Side-chain swaps in a minibinder against an archaeal Mrr domain protein

The target was the restriction endonuclease type IV Mrr domain-containing protein from a Candidatus Bathyarchaeota archaeon.

Target sequence: MRKPLKELAARYFRRLGYTVETDVELGDSVGKTHKLDMVVKKGGEVRPVWIKDWKRTIGVNIIIGVDTEAEELGLGPPVVIGTRFSDRARSYANRRGITLLTPLDLEELL

Starting binder sequence: GEEEELYLTPEMARSPAAMAAVMRRFLARRRARAGEEISEEEAADNAQFIKNMRRAYRRHRDNPEIASLIAQL

Here is the predicted structure of the unmutated complex.
């Protein structure tokens, strides 16, 4: 695995016309600081991106966590990039409008 | 084999009974598996579950059952 997943993701979003900022710190409405792997912007849309470079399946608790952080920040629907997602993670994400991407998804556009 | 995922959605967390039930199952599972080696990813999933529970606890700060369960995390 020679290509960092974050680098692949940045290229993917830039090809789709997004402005990409990495390693972003943002404050929410109550002054709590959130650290994000990436924020992608296009038009008036701002979407937070989390990158989980795990060798095992990413479970639903991770997806719930990023969903909650995105809500606290008042940002658009989150994107989670990871190798594999459990069925429950995919179901929750689908219901919440959360985008899940794998390295294969990122590479198919590049 | 594989056990069912334990999770607490924001919707479930609106019910103190549902939240308490999930928290008890998590604590019971952790006790039953004490001393077992777990992967880095499983540890991260458990840590995120605990974070999700602590965030939800803010809704139920006046609930002594929830407070007691949070103290056991």
């Amino acid at each position: 695995m020679r290509k960092p997943l974050k680098e692949l993701a940045a290229r993917y979003f830039r090809r789709l016309g997004y402005t990409v900022e990495t390693d972003v710190e943002l404050g929410d409405s109550v002054g709590k600081t959130h650290k994000l792997d990436m924020v992608v912007k296009k038009g008036g849309e701002v979407r937070p991106v989390w990158i989980k470079d795990w060798k095992r399946t990413i479970g639903v608790n991770i997806i719930i966590g990023v969903d909650t952080e995105a809500e606290e920040l008042g940002l658009g629907p989150p994107v989670v990039i990871g190798t594999r997602f459990s069925d429950r993670a995919r179901s929750y994400a689908n219901r919440r409008g959360i985008t899940l991407l794998t390295p294969l998804d990122l590479e198919e556009l590049l | 084999g594989e056990e069912e995922e334990l999770y607490l959605t924001p919707e479930m967390a609106r019910s103190p009974a549902a939240m308490a039930a999930v928290m008890r199952r998590f604590l019971a599972r952790r006790r039953a598996r004490a001393g077992e080696e777990i992967s880095e990813e499983e540890a991260a999933d458990n840590a995120q579950f605990i974070k999700n529970m602590r965030r939800a606890y803010r809704r139920h700060r006046d609930n002594p059952e929830i407070a007691s369960l949070i103290a056991q995390l």

Every structure and binding effect described here was predicted by computation, not measured.

The first variant carried E5→Q + Y7→K in a binder loop. E5 had formed a salt bridge with target R88 and hydrogen bonds to target S86 and the V60 backbone, while Y7 lay against target V60, I64 and R88. The swaps produced a large loss in predicted binding, and the starting design remained the template, the best design so far. No reliable pose emerged. Removing an acid and adding a lysine beside the target's arginine probably created repulsion.

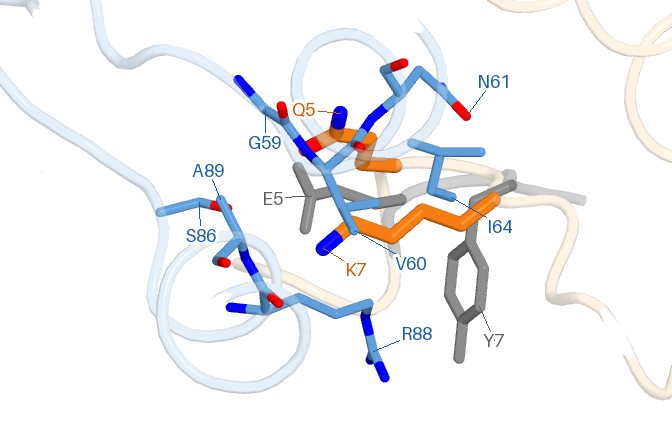
E5→Q + Y7→K, overlaid on the template's pose near target V60, I64, S86 and R88, with old side chains gray, new ones orange and target residues blue. In every panel, a dashed line is a polar contact in that particular model; the text follows the consensus of the predictions, so the two can differ.

The binder was next changed by N52→H in its third helix, where the asparagine had hydrogen-bonded to the backbone of target N61. What followed was an impairment of predicted binding. The variant could not be placed confidently, perhaps because a ring could not reproduce the small amide's geometry.

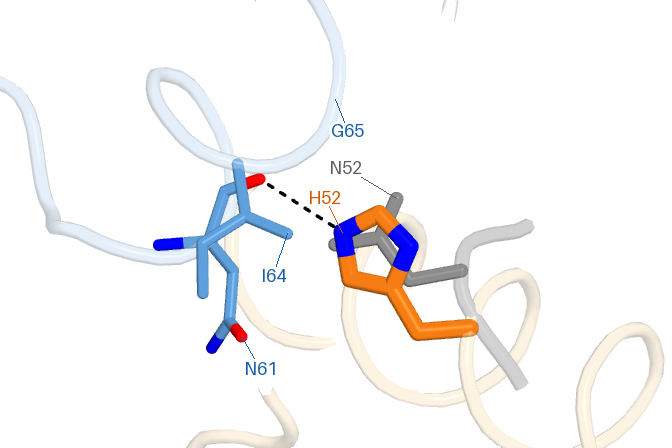
N52→H beside target N61, I64 and G65.

L6→E + D45→Q altered two binder residues that hydrogen-bonded to target N61, L6 through its backbone. The computed verdict was weaker binding. E6 kept the backbone bond, but Q45 rested on target G59 instead. The binder also lost the E5 salt bridge and Y7 hydrogen bond to target R88, and the S39 bond to target R56, which may explain the decline.

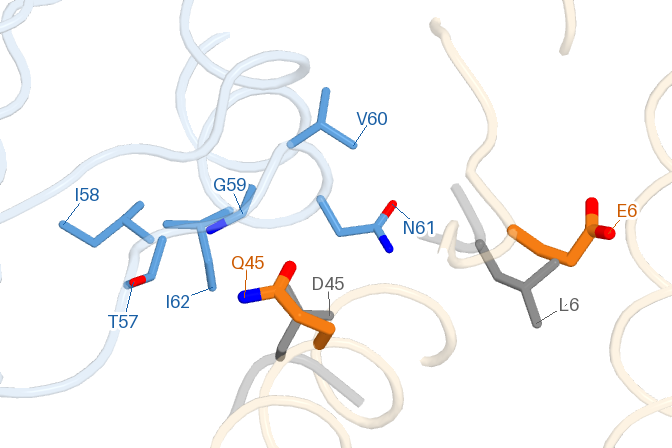
L6→E + D45→Q near target G59, V60 and N61.

R55→H replaced a third-helix arginine that touched target T68 and bonded to the G65 backbone, but lay close to the positive target K32. Under this swap, predicted binding was better, and the variant became the template. H55 kept the T68 contact and hydrogen-bonded to target E72, which also gained a salt bridge from binder R58. Relief of repulsion and the new polar contacts probably both helped.

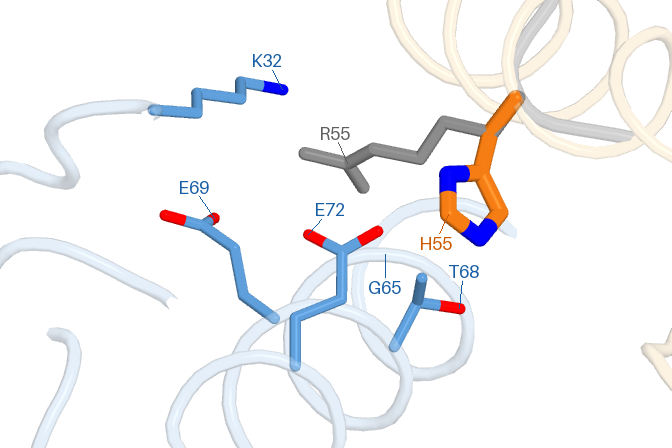
R55→H among target K32, G65, T68 and E72.

In E4→W + D45→L + F49→L, binder E4 had only grazed target R88, whereas D45 and F49 both met target N61. The variant looked like a worse binder than the template in the prediction. W4 found no steady partner, L49 stayed on N61, and L45 exchanged a hydrogen bond for packing on target W54 and I62. The binder's loop contacts also rearranged, leaving the cause unclear.

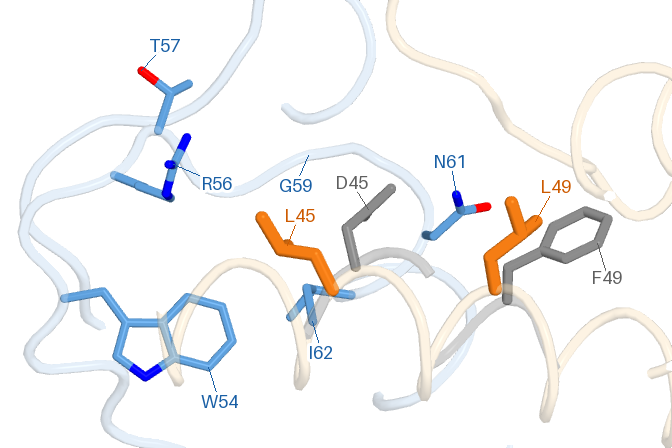
D45→L + F49→L near target W54, N61 and I62.

D45→T + N52→M changed the binder side chains that bonded to target N61 and its backbone. The pair was predicted to be strongly affinity-reducing. No dependable pose remained, plausibly because two polar anchors were disturbed at once.

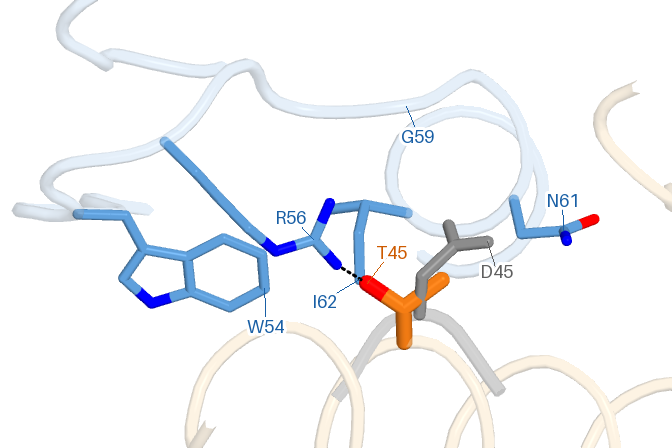
D45→T near target W54, G59, N61 and I62.

N52→E lengthened and charged the binder residue that bonded to the target N61 backbone. Introduced into the template, it produced a large loss in computed binding, with no credible pose. Asparagine can donate a hydrogen bond to a backbone carbonyl and a carboxylate cannot, a likely part of the explanation.

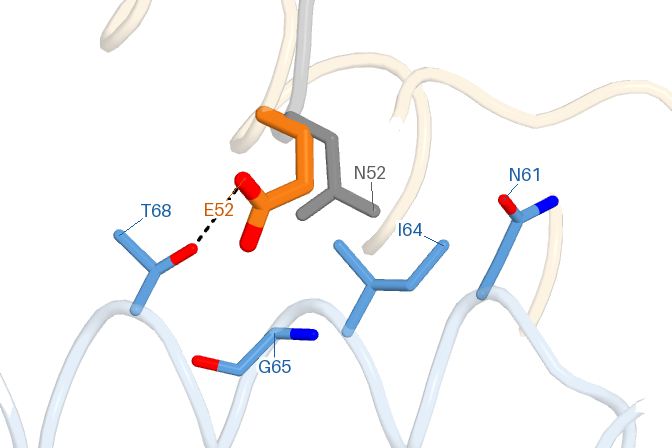
N52→E beside target N61, I64, G65 and T68.

The binder was then changed by L8→M + D45→E. L8 had brushed target N61 and I64, and D45 had bonded to N61. Predicted binding was enhanced, and both swaps entered the template. M8 remained marginal, while E45 lay against target W54, G59 and I62 and hydrogen-bonded to the G59 backbone. The acid's longer reach was the likelier benefit, although it was not tested alone.

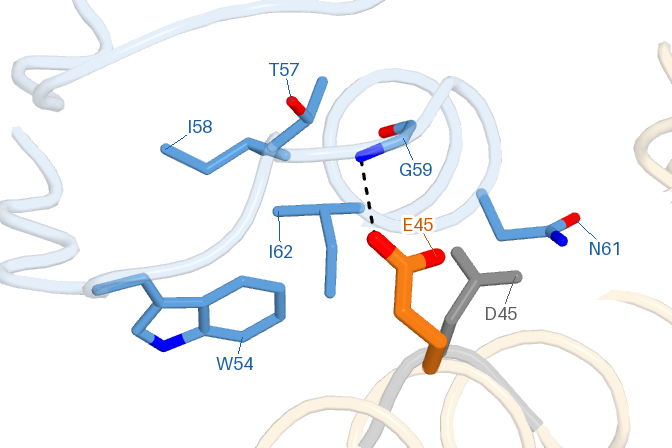
D45→E among target W54, G59, N61 and I62.

N52→D + R58→A involved binder N52, which bonded to the target N61 backbone and now touched I64, and binder R58, which paired with target E72. The predicted verdict was severe impairment. The pose became uncertain. Aspartate kept asparagine's size but not its donor group, and alanine could form no salt bridge, so either might have been responsible.

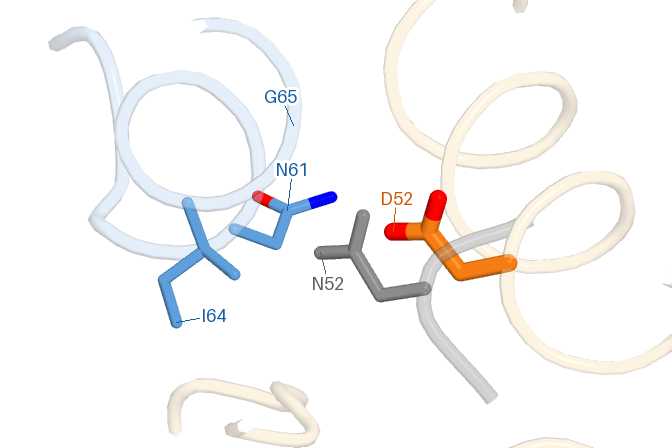
N52→D beside target N61, I64 and G65.

Before E42→Q + F49→Y + H55→Q, binder E42 skimmed target R56, F49 rested on target N61, and H55 met target T68 and E72. Under these swaps, modelled binding was much worse. Q42 bonded to R56, Y49 stayed on N61 and Q55 still bonded to E72, but the T68 contact disappeared, as did binder Q48's contact with N61. Hydrogen bonds apparently did not compensate for lost packing.

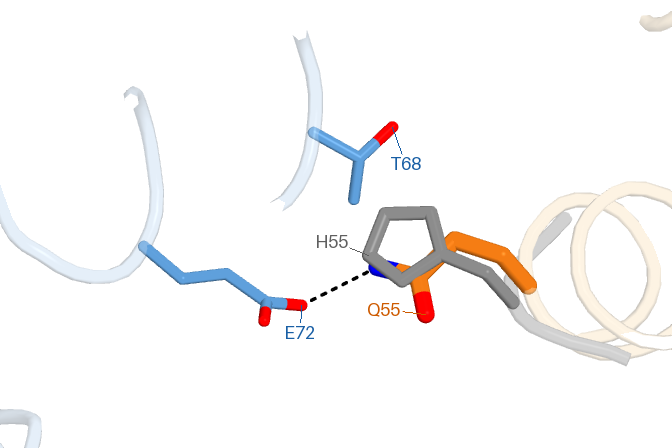
H55→Q beside target T68 and E72.

A18→K + E45→D combined a second-helix position lacking steady target contact with the binder acid lying on target W54, G59 and I62. This looked like a far worse binder by computation. K18 found no partner, and D45 barely reached target N61. The result supported the value of glutamate's length, though the lysine may have added its own cost.

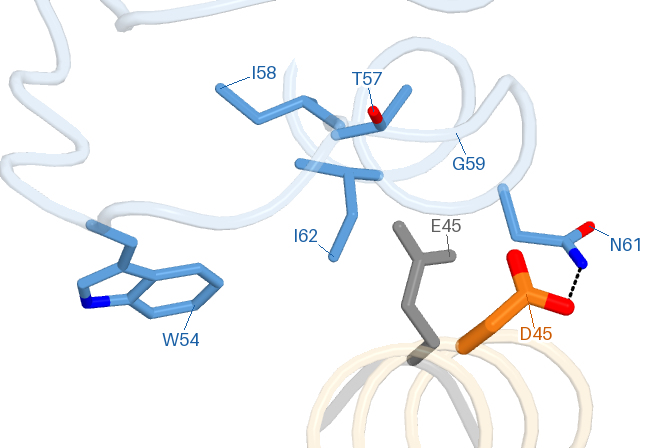
E45→D near target W54, G59, N61 and I62.

E5→F + Y7→W + H55→Y changed the binder's two loop anchors around target V60 and R88, and its histidine at target T68 and E72. The combination was computed to be strongly affinity-reducing. F5 and W7 still packed on V60 but lost their positions' hydrogen bonds, and Y55 reached target H34. The binder shifted, with T9 leaving target Y92 and E41 leaving target W54 and R56. The larger rings probably did not suit the original pose.

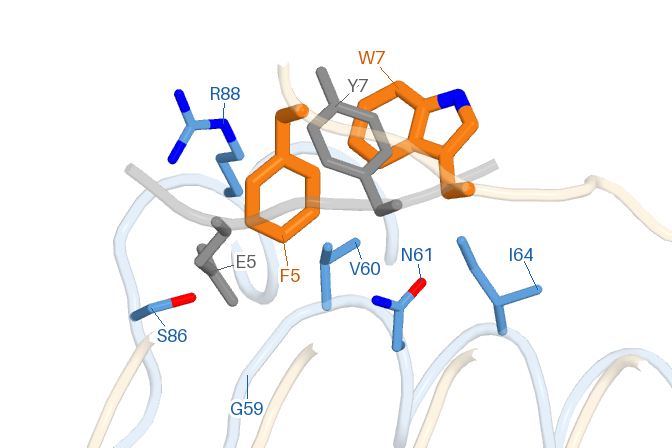
E5→F + Y7→W near target V60, I64, S86 and R88.

A44→I enlarged a third-helix residue resting on target W54. On its own it produced a large loss in predicted binding. I44 still touched W54, and the contacts did not explain the loss.

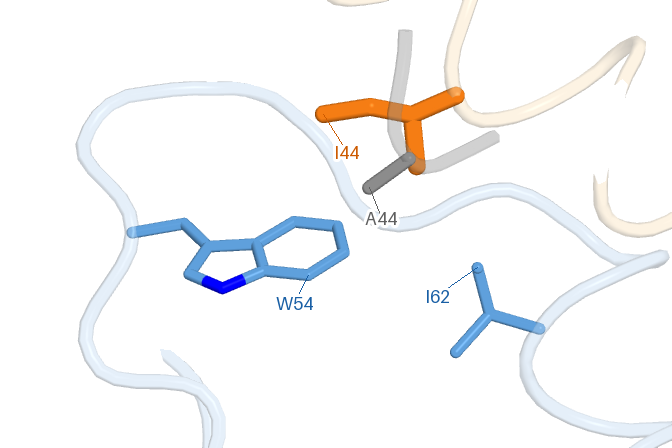
A44→I beside target W54 and I62.

Another variant carried E5→Q + Y7→R + E41→D. Binder E5 and Y7 had held the target's V60 and R88 patch, while E41 lay on target W54 and R56 and bonded to the K55 backbone. Severe impairment of predicted binding followed, without a trustworthy pose. As in the first variant, added positive charge near R88 was a plausible cause.

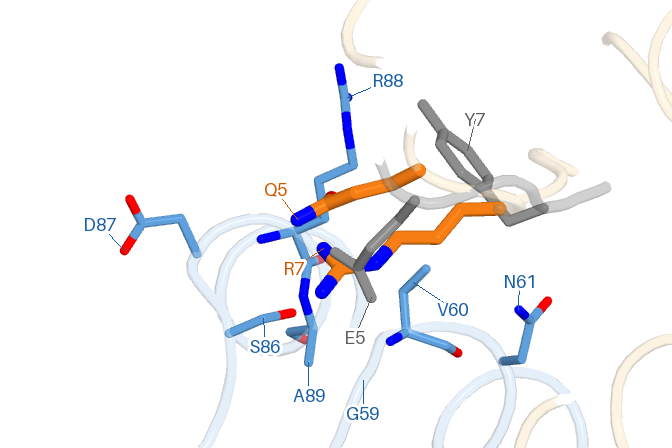
E5→Q + Y7→R, overlaid on the template's pose near target V60, S86 and R88.

Y7→E + M8→Y replaced the binder tyrosine covering target V60, I64 and R88, and its lightly engaged neighbor. The computed verdict was much weaker binding. E7 formed a salt bridge with R88 but lost I64, Y8 stayed marginal, and binder E45 stopped packing on target G59. Complementary charge seemed a poor substitute for tyrosine's combination of ring and hydroxyl.

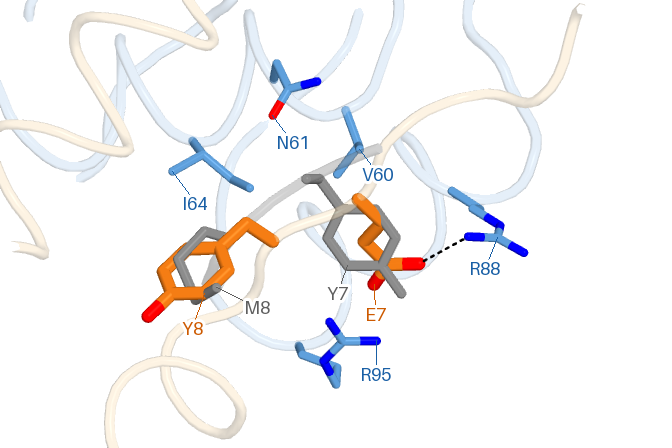
Y7→E + M8→Y near target V60, N61, I64 and R88.

In M23→I + E45→N, binder M23 had no steady target contact, while E45 bonded to the target G59 backbone. Under the pair, predicted binding was far worse. I23 remained uninvolved, N45 fell back to target N61, and binder N52 lost contact with target I64. A shorter residue again seemed unable to do glutamate's job, although an internal effect of I23 was possible.

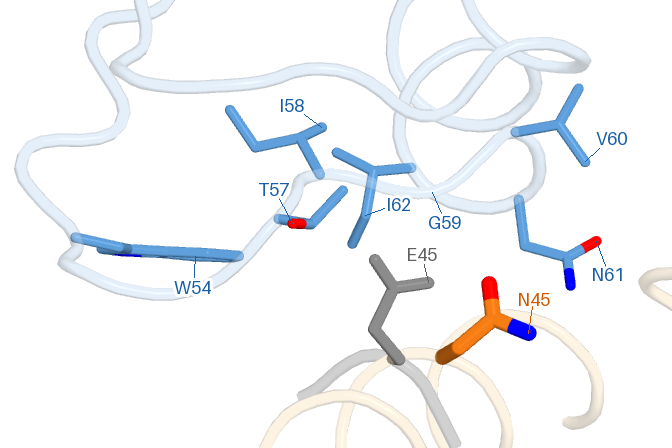
E45→N near target W54, G59, N61 and I62.

T9→D + E42→D + A44→I changed binder residues that lay on target Y92, grazed target R56 and touched target W54, respectively. The variant looked like a better binder in the prediction and became the template. D9 kept Y92 and formed a salt bridge with target R95. D42 and binder E45 both paired with R56, while I44 stayed on W54. Since A44→I had fared badly alone, the new charge pairs probably drove the gain, either outweighing the isoleucine's cost or changing its setting.

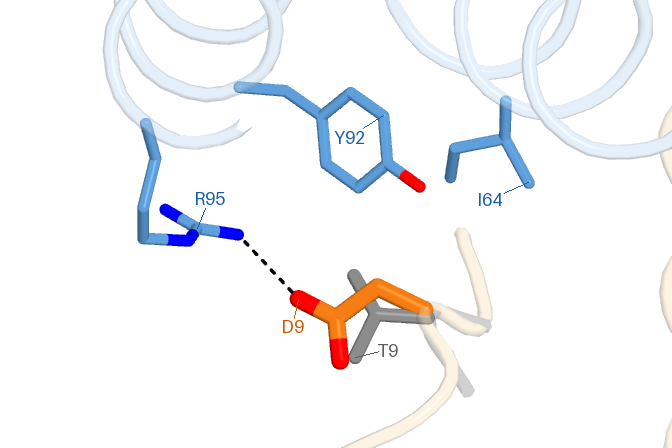
T9→D near target I64, Y92 and R95.

E2→V replaced a residue near the binder's N-terminus that hydrogen-bonded to target T57. It was predicted to be roughly affinity-neutral and was not retained. V2 made no steady contact, suggesting that this peripheral bond contributed little.

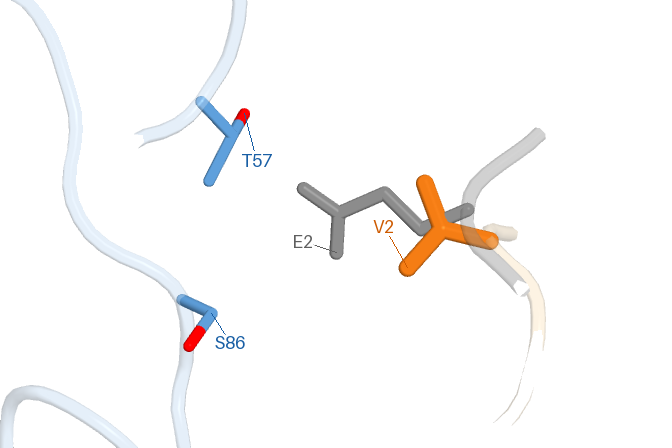
E2→V near target T57 and S86.

E2→V + N46→D + H60→F again removed the bond to target T57 and changed two binder residues without steady target contacts. The swaps produced a large loss in predicted binding, and no pose was convincing. Because E2→V alone was tolerated, suspicion fell on the other two or on the combination, though the contacts offered no explanation.

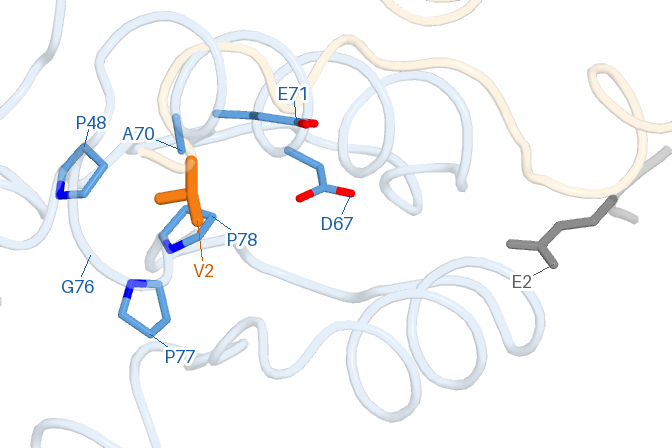
E2→V, overlaid on the template's pose, with target P48, D67, A70, E71 and P77 drawn.

The best design overall carried L8→M + T9→D + E42→D + A44→I + D45→E + R55→H. It had a confidently modelled interface and was predicted to bind far better than the starting design.

Final binder sequence: GEEEELYMDPEMARSPAAMAAVMRRFLARRRARAGEEISEEDAIENAQFIKNMRHAYRRHRDNPEIASLIAQL

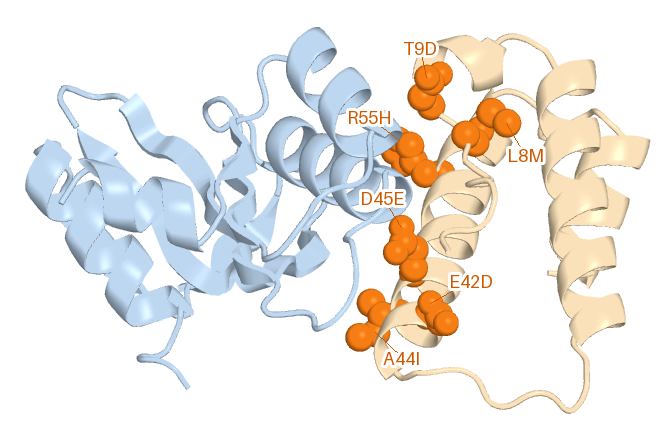
The final complex, with the target pale blue, the binder pale orange and side chains that differ from the start shown as orange spheres.

The predictions favored a binder that offered acids to the target's arginines while covering the nonpolar surface nearby. In the binder's loop, this meant glutamate at 5 and tyrosine at 7 against target V60 and R88, a backbone bond from position 6 to target N61, and aspartate at 9 against target Y92 and R95. In its third helix, acids at 41, 42 and 45 surrounded target R56, with glutamate at 45 long enough to reach the target G59 backbone. Binder Q48 and F49 covered target N61, asparagine at 52 bonded to that residue's backbone, and histidine at 55 rested on target T68.

The predictions disfavored positive charge near target R88 or K32, larger rings at binder positions 5 and 7, shorter residues at 45, and every replacement tried for N52. Isoleucine at 44 appeared acceptable only alongside the new aspartates. Many of these preferences came from combined swaps, so they were less certain than those for N52 and H55, which single swaps supported.